Designing a minibinder against ribosomal protein eL31

The target is eL31, a protein of the large ribosomal subunit, here from bilaterian animals. The site is a lysine- and arginine-rich surface formed by helices, strands and their neighboring loops.

Target sequence: MAKPKGERKGKSAINEVVTREYTVNLHKRLHGVGFKKRAPRAIKEIRKFAEKQMGTPDVRVDTRLNKFLWSKGVRNVPFRVRVRLSRRRNDDEDSAHKLFTLVTYVPVASIKGLQTENVDASQE

The starting binder has 68 residues and meets the site with two helices: SLEKIFSILNKIEEILLDELDEVEEAREKVEDGSDDYIELDKLIDYLIEQIKIVFDISEIVQEAIENQ

This is the structural model for those sequences.
């Protein structure tokens, strides 16, 4: 019974532009992965996550996310990463796909927003 | 166009990441320290370098897109 385990199918129209933010638990997803390939595997896991969430096979990763995951070396992948998935129209008519998903890095370095706003905006 | 090139680079990255997984799986099936293990480990290093090159090119292309 291989029903969809990620997202429900038929959720959104193929032309619908959608943006959502998610926290991806890389520590759990990388459990048992050898140190030489932790950063490459993290990117692969993020691409798979984005395809499951947005339903587009065309996934493009913003290079700031790549730099974040690789800049500490192949072995030092953050435990969690906040990402923004944006399903956008593909204006290149040569492409086989009308839509693609851009994955961007949402930095957690905004200490003021996290420390102060989390208490006040518990709903947020 | 630069956006088309960026799309192609992402496809190449995806292919290389899949190849890396396949080589890693093959390496796990051979004896540590064997000749096959060493060759597969070298291939893993090679694939990681190719992925890094693709990332560097992708950065240049994305910056060019953003500076237009």
């Amino acid at each position: 019974m291989a029903k969809p385990k990620g997202e429900r199918k038929g959720k959104s129209a193929i032309n619908e532009v959608v943006t959502r933010e998610y926290t991806v638990n890389l520590h759990k997803r990388l459990h048992g992965v050898g140190f030489k390939k932790r950063a490459p595997r993290a990117i692969k896991e993020i691409r798979k996550f984005a395809e499951k969430q947005m339903g587009t096979p065309d996934v493009r990763v913003d290079t700031r996310l790549n730099k974040f995951l690789w800049s500490k070396g192949v072995r030092n992948v953050p435990f969690r990463v906040r990402v923004r998935l944006s399903r956008r129209r593909n204006d290149d008519e040569d492409s086989a796909h009308k839509l693609f998903t851009l994955v961007t890095y949402v930095p957690v370095a905004s200490i003021k927003g996290l420390q102060t706003e989390n208490v006040d905006a518990s709903q947020e | 166009s630069l956006e088309k090139i960026f799309s192609i680079l992402n496809k190449i990255e995806e292919i290389l990441l899949d190849e890396l997984d396949e080589v890693e799986e093959a390496r796990e099936k051979v004896e540590d320290g064997s000749d096959d293990y060493i060759e597969l480990d070298k291939l893993i290093d090679y694939l990681i370098e190719q992925i890094k090159i693709v990332f560097d090119i992708s950065e240049i292309v994305q910056e060019a897109i953003e500076n237009q």

All structures and binding changes here are computational predictions, and none has been checked by experiment. Each step makes several binder mutations at once, so none can take sole credit or blame, and is compared with the best design so far.

Step 1 changes Lys11 to Glu and Glu24 to Leu in the binder's first helix, and Glu59 to Asp in its second. Computed binding drops sharply. Glu24 originally forms salt bridges with the target's Lys37 and Arg41, and Glu59 with its Lys67, while Lys11 has no stable partner. Leucine cannot pair with a charge and aspartate has less reach, but the variant cannot be placed reliably, so these explanations are tentative.

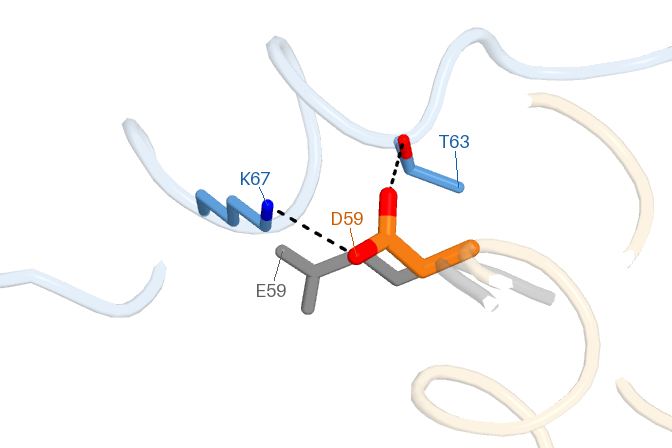
Glu59 to Asp near the target's Thr63 and Lys67, with the old side chain gray, the new one orange and target residues blue. Dashes in these pictures mark polar contacts in a single prediction; only those that persist from model to model count as bonds in the text.

Step 2 tries Asn10 to Gln in the first helix, with Phe55 to Ile and Glu59 to Ser in the second. This is expected to hurt. Gln10 keeps the hydrogen bonds to the target's Arg47 and Val61 backbone, and Ile55 adds contact with its Trp70. Ser59, though, offers the target's Lys67 a hydrogen bond in place of a salt bridge, a plausible cost.

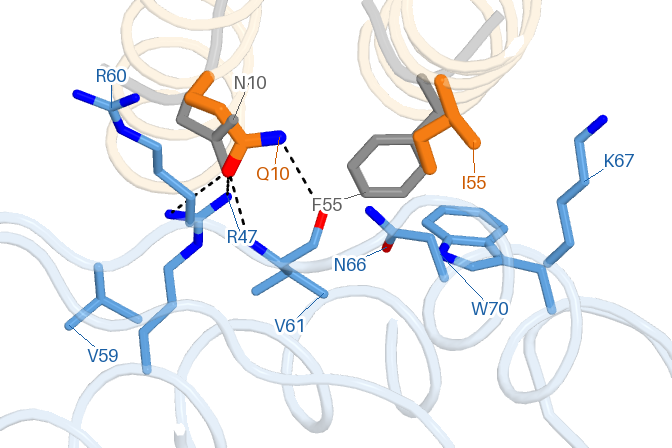
Asn10 to Gln and Phe55 to Ile, with the target's Arg47, Arg60, Val61, Asn66 and Trp70.

In step 3, the first helix takes Lys11 to Arg, Leu17 to Met and Leu20 to Glu, and computed binding goes down. Leu17 nestles against the target's Pro40, Ile43 and Lys44, whereas methionine keeps only the first two. Glu20 gives up leucine's contact with Pro40 for one with Lys37. Arg11 finds a salt bridge to the target's Asp58, but brings positive charge near its Arg47 and Arg60.

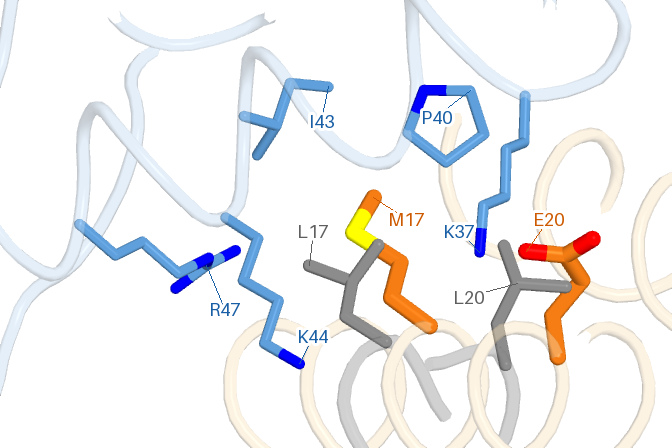
Leu17 to Met and Leu20 to Glu beside the target's Lys37, Pro40, Ile43 and Lys44.

Step 4 combines Lys4 to His, Leu17 to Tyr and, in the second helix, Ile48 to Tyr. Affinity is expected to fall steeply. His4 loses lysine's salt bridge to the target's Asp94. Both tyrosines lie against the target's Trp70, and the binder's Lys52 loses its contact with that ring. Despite new hydrogen bonds, two bulky rings may crowd this patch.

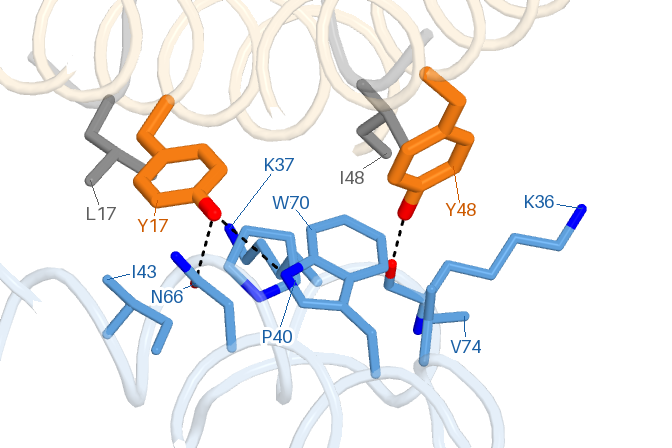
Leu17 to Tyr and Ile48 to Tyr among the target's Lys36, Pro40, Ile43, Trp70 and Val74.

Step 5 makes Leu17 to Ala, Glu24 to Lys and, in the second helix, Asp45 to Tyr. The prediction is much weaker binding. None of the new residues holds a lasting contact. Alanine strips away most of leucine's nonpolar surface, Lys24 reverses a charge that paired with the target's Lys37 and Arg41, and Tyr45 forfeits a salt bridge to its Lys36.

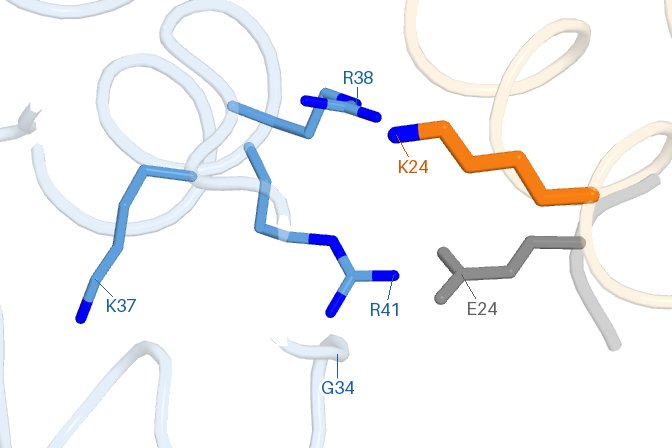
Glu24 to Lys near the target's Lys37, Arg38 and Arg41.

Step 6 brings Ser7 to Val and Glu24 to Tyr in the first helix and Lys52 to Ile in the second, which is expected to reduce affinity. Val7 gains contact with the target's Arg60, and Ile52 still rests on its Trp70. Tyr24 touches the target's Lys37 but makes neither of glutamate's salt bridges, probably the main loss.

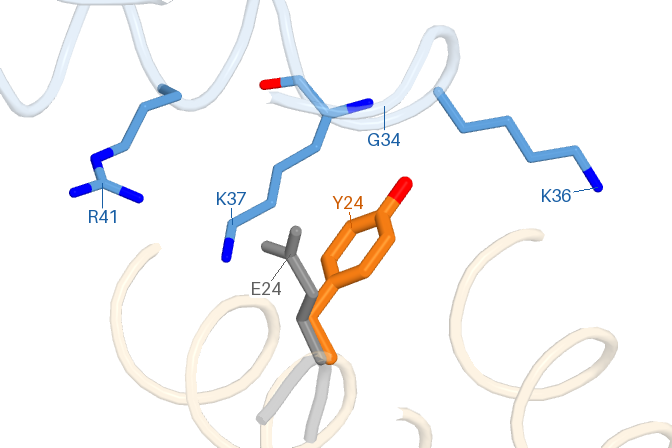
Glu24 to Tyr beside the target's Lys36, Lys37 and Arg41.

With Lys4 to Leu, Glu13 to Thr and Gln62 to Arg in step 7, computed binding goes down a long way. In the first helix, Leu4 stays beside the target's Asp92 but loses the bridge to Asp94, and Thr13 loses the bridge to Arg47. Late in the second helix, Gln62 hydrogen bonds to the target's Asp62 and Thr63, which arginine only grazes.

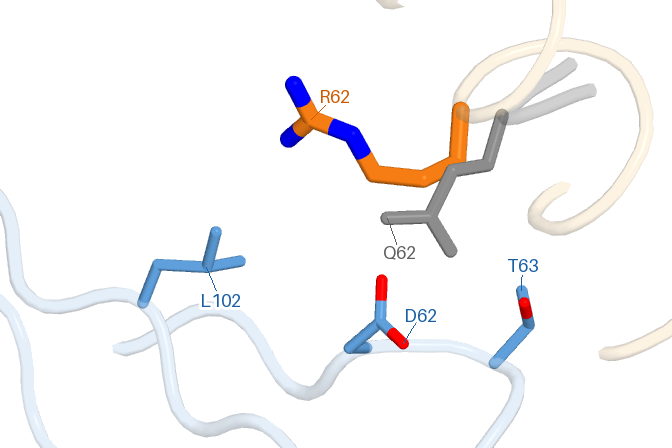
Gln62 to Arg with the target's Asp62, Thr63 and Leu102.

Step 8 changes Ser7 to Ala, Glu24 to Asp and Ile48 to Val. This is expected to help, and all three carry forward. Ala7 settles against the target's Arg60, which serine hardly reached. Asp24 keeps the salt bridge to Lys37 but not Arg41, and Val48 keeps Trp70 while releasing Lys36. Smaller side chains may let the helices seat better, though the contacts alone do not explain the gain.

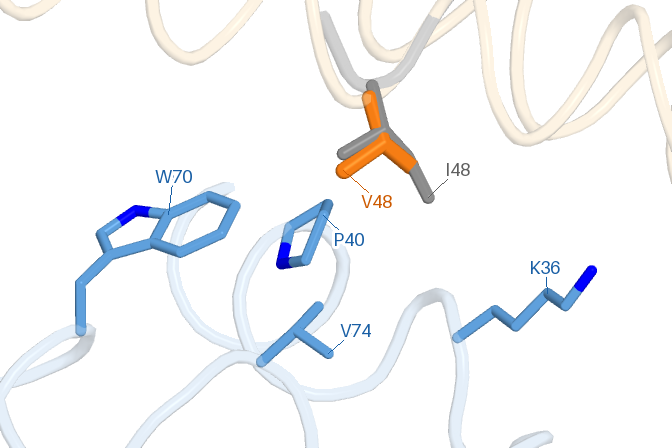
Ile48 to Val among the target's Lys36, Pro40, Trp70 and Val74.

Step 9 tests Glu3 to Asp, Asn10 to Phe and Phe55 to Tyr, and is expected to hurt badly. Near the binder's N-terminus, position 3 has little contact either way. Tyr55 trades the target's Thr63 and Lys67 for Trp70. Phe10 lies against the target's Arg60 and Val61, but its ring cannot replace asparagine's hydrogen bonds to Arg47 and the Val61 backbone, a likely source of the loss.

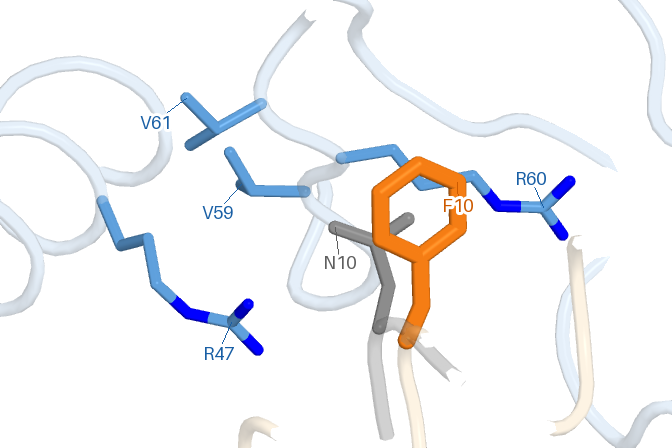
Asn10 to Phe with the target's Arg47, Val59, Arg60 and Val61.

Step 10 introduces Phe6 to Trp early in the first helix, with Phe55 to Gly and Asp56 to Lys in the second. Computed binding goes up, making this the best design so far. Where phenylalanine only skimmed the surface, Trp6 spreads across the target's Arg60, Phe100 and Leu102. Gly55 sheds most of its predecessor's contacts, and position 56 has no regular partner before or after. The broader ring at position 6 is thus the likeliest contributor.

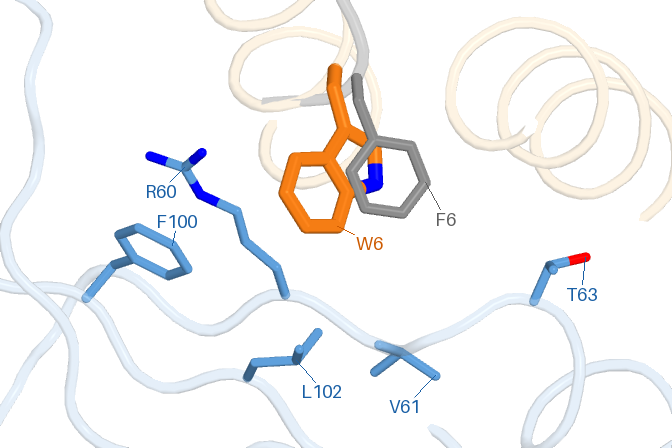
Phe6 to Trp with the target's Arg60, Phe100 and Leu102.

Step 11 applies Asn10 to Gln, Asp18 to Asn and Val48 to Ile, and predicted affinity falls. In the first helix, Asn18 turns a salt bridge with the target's Lys44 into a hydrogen bond, while Gln10 keeps its hydrogen bonds but fits less closely against Arg47. Ile48 swaps the target's Pro40 for Lys36, and the binder's Trp6 slips off Phe100.

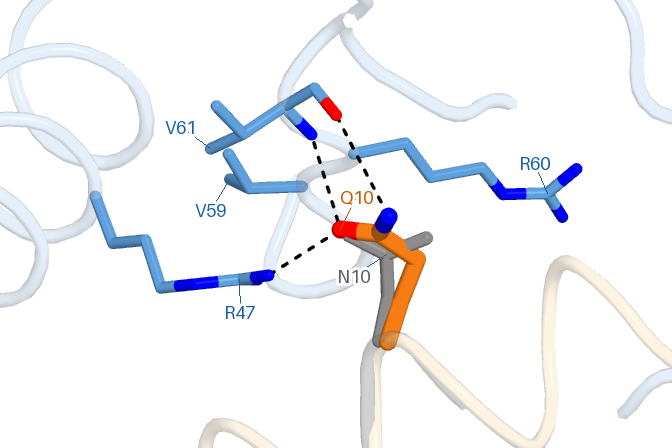
Asn10 to Gln beside the target's Arg47, Arg60 and Val61.

Step 12 makes Glu13 to Leu, Asp41 to Glu in the second helix, and Gln62 to Met. Together they are expected to reduce affinity greatly. Leu13 gives up the salt bridge to the target's Arg47, and Glu41, though still acidic, loses the one to its Lys36. Methionine is about glutamine's size but lacks the amide that bonded to the target's Asp62 and Thr63.

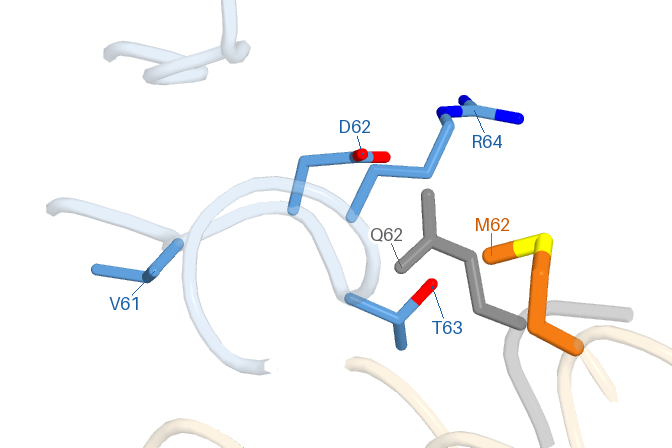
Gln62 to Met near the target's Asp62, Thr63 and Arg64.

For step 13, the mutations are Glu13 to Ala, Asp24 to Asn and, at the end of the second helix, Glu66 to Trp. Computed binding plunges. These acids paired with the target's Arg47, Lys37 and Arg64, respectively. Removing them plausibly weakens attraction to the basic surface, but the variant's placement is too uncertain to describe new contacts.

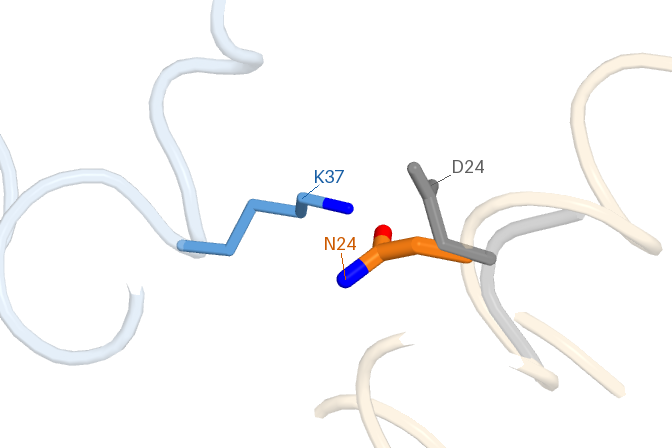
Asp24 to Asn beside the target's Lys37, with the variant laid onto the earlier design's pose.

Step 14 tries Asp21 to Glu in the first helix, plus Lys52 to Met and Glu59 to Leu. A large drop in affinity is predicted. Asp21 bridges the target's Lys37, Arg41 and Lys44, while the longer glutamate holds only Arg41, suggesting that length matters as well as charge. Met52 stays on the target's Trp70, but Leu59 loses the salt bridge to its Lys67.

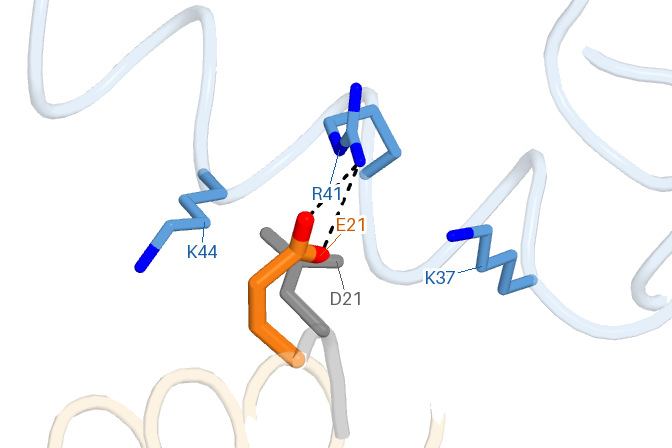
Asp21 to Glu among the target's Lys37, Arg41 and Lys44.

Step 15 combines Leu17 to Asp, Glu59 to Tyr and Glu66 to Asp, and is expected to hurt considerably. Asp66 preserves the bridge to the target's Arg64, but Tyr59 loses Lys67. Asp17 makes only glancing contact with the target's Pro40 and Ile43. Even on a basic surface, an acid seems a poor match for this nonpolar spot.

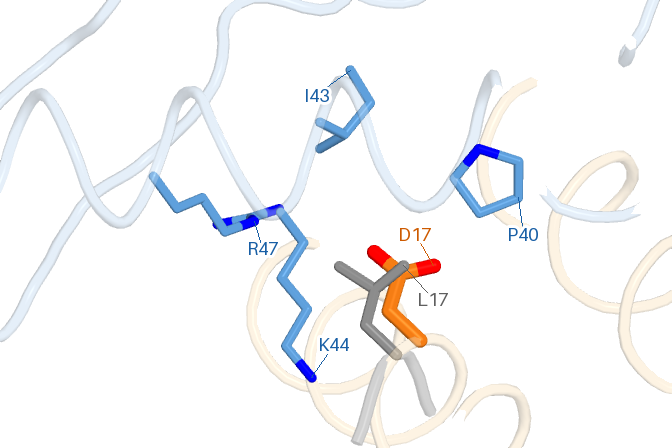
Leu17 to Asp with the target's Pro40, Ile43, Lys44 and Arg47.

In step 16, Leu17 to Phe, Leu20 to Ala and Asp21 to Asn send computed binding far down. Two leucines that covered the target's Pro40 change size, and the acid serving its Lys37, Arg41 and Lys44 turns neutral. No dependable model of the complex emerges, so the cause remains uncertain.

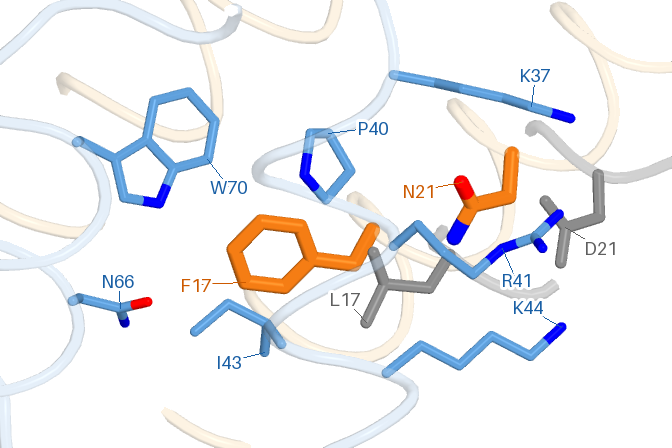
Leu17 to Phe and Asp21 to Asn near the target's Lys37, Pro40, Arg41, Ile43 and Lys44.

Step 17 changes Val48 to Ile, Lys52 to Arg and Ser58 to Ala, all in the second helix. Affinity is expected to decline. Arg52 still lies on the target's Trp70, and position 58 remains without a partner. Ile48 leaves Trp70 for the target's Lys36 and Lys37, and the binder's Glu59 loses its bridge to Lys67, perhaps through a small shift of the helix.

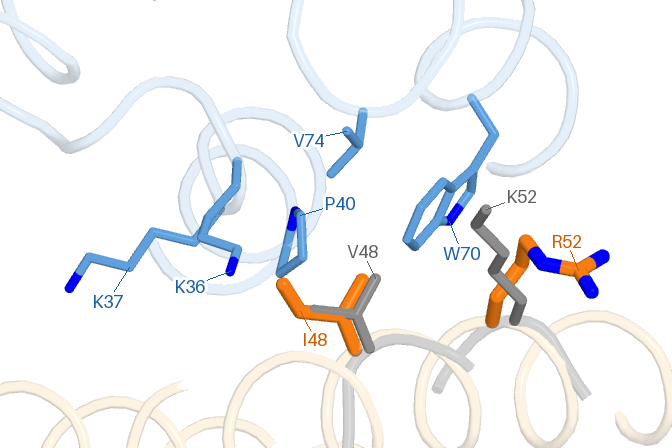
Val48 to Ile and Lys52 to Arg with the target's Lys36, Lys37, Pro40 and Trp70.

The best design overall comes from step 10 and carries Phe6 to Trp, Ser7 to Ala, Glu24 to Asp, Ile48 to Val, Phe55 to Gly and Asp56 to Lys. It is predicted to bind far better than the start, with a confidently modelled interface.

Final sequence: SLEKIWAILNKIEEILLDELDEVDEAREKVEDGSDDYIELDKLIDYLVEQIKIVGKISEIVQEAIENQ

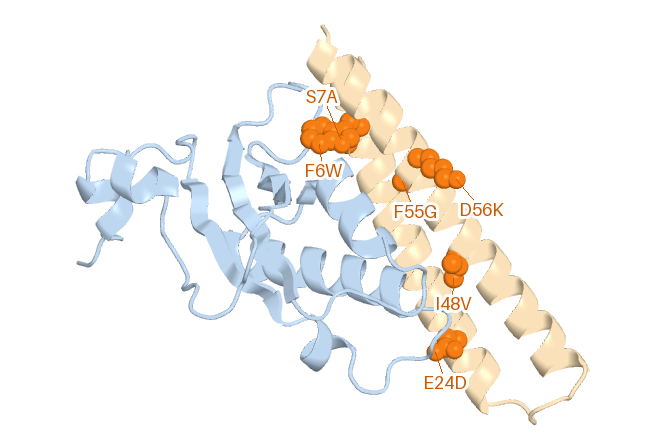
The final complex, with the target pale blue, the binder pale orange and side chains that differ from the start shown as orange spheres.

The predictions favor a binder with well-placed acids: Glu13 and Glu14 facing the target's Arg47, Asp18, Asp21 and Asp24 along its Lys37, Arg41 and Lys44, Asp41 and Asp45 at its Lys36, Glu59 at its Lys67 and Glu66 at its Arg64. The binder's Lys4 supplies the opposite charge for the target's Asp94, and the amides of Asn10 and Gln62 hydrogen bond to the target's backbone.

They also favor nonpolar side chains sized to each spot: a broad Trp6 over the target's Phe100 and Leu102, Leu17 and Leu20 around its Pro40, and a compact Val48 against its Trp70. With the caution that every mutation came in a group, they argue against neutralizing the paired acids, lengthening Asp21 or Asp41, replacing Leu17 or either amide, and adding bulk at position 48.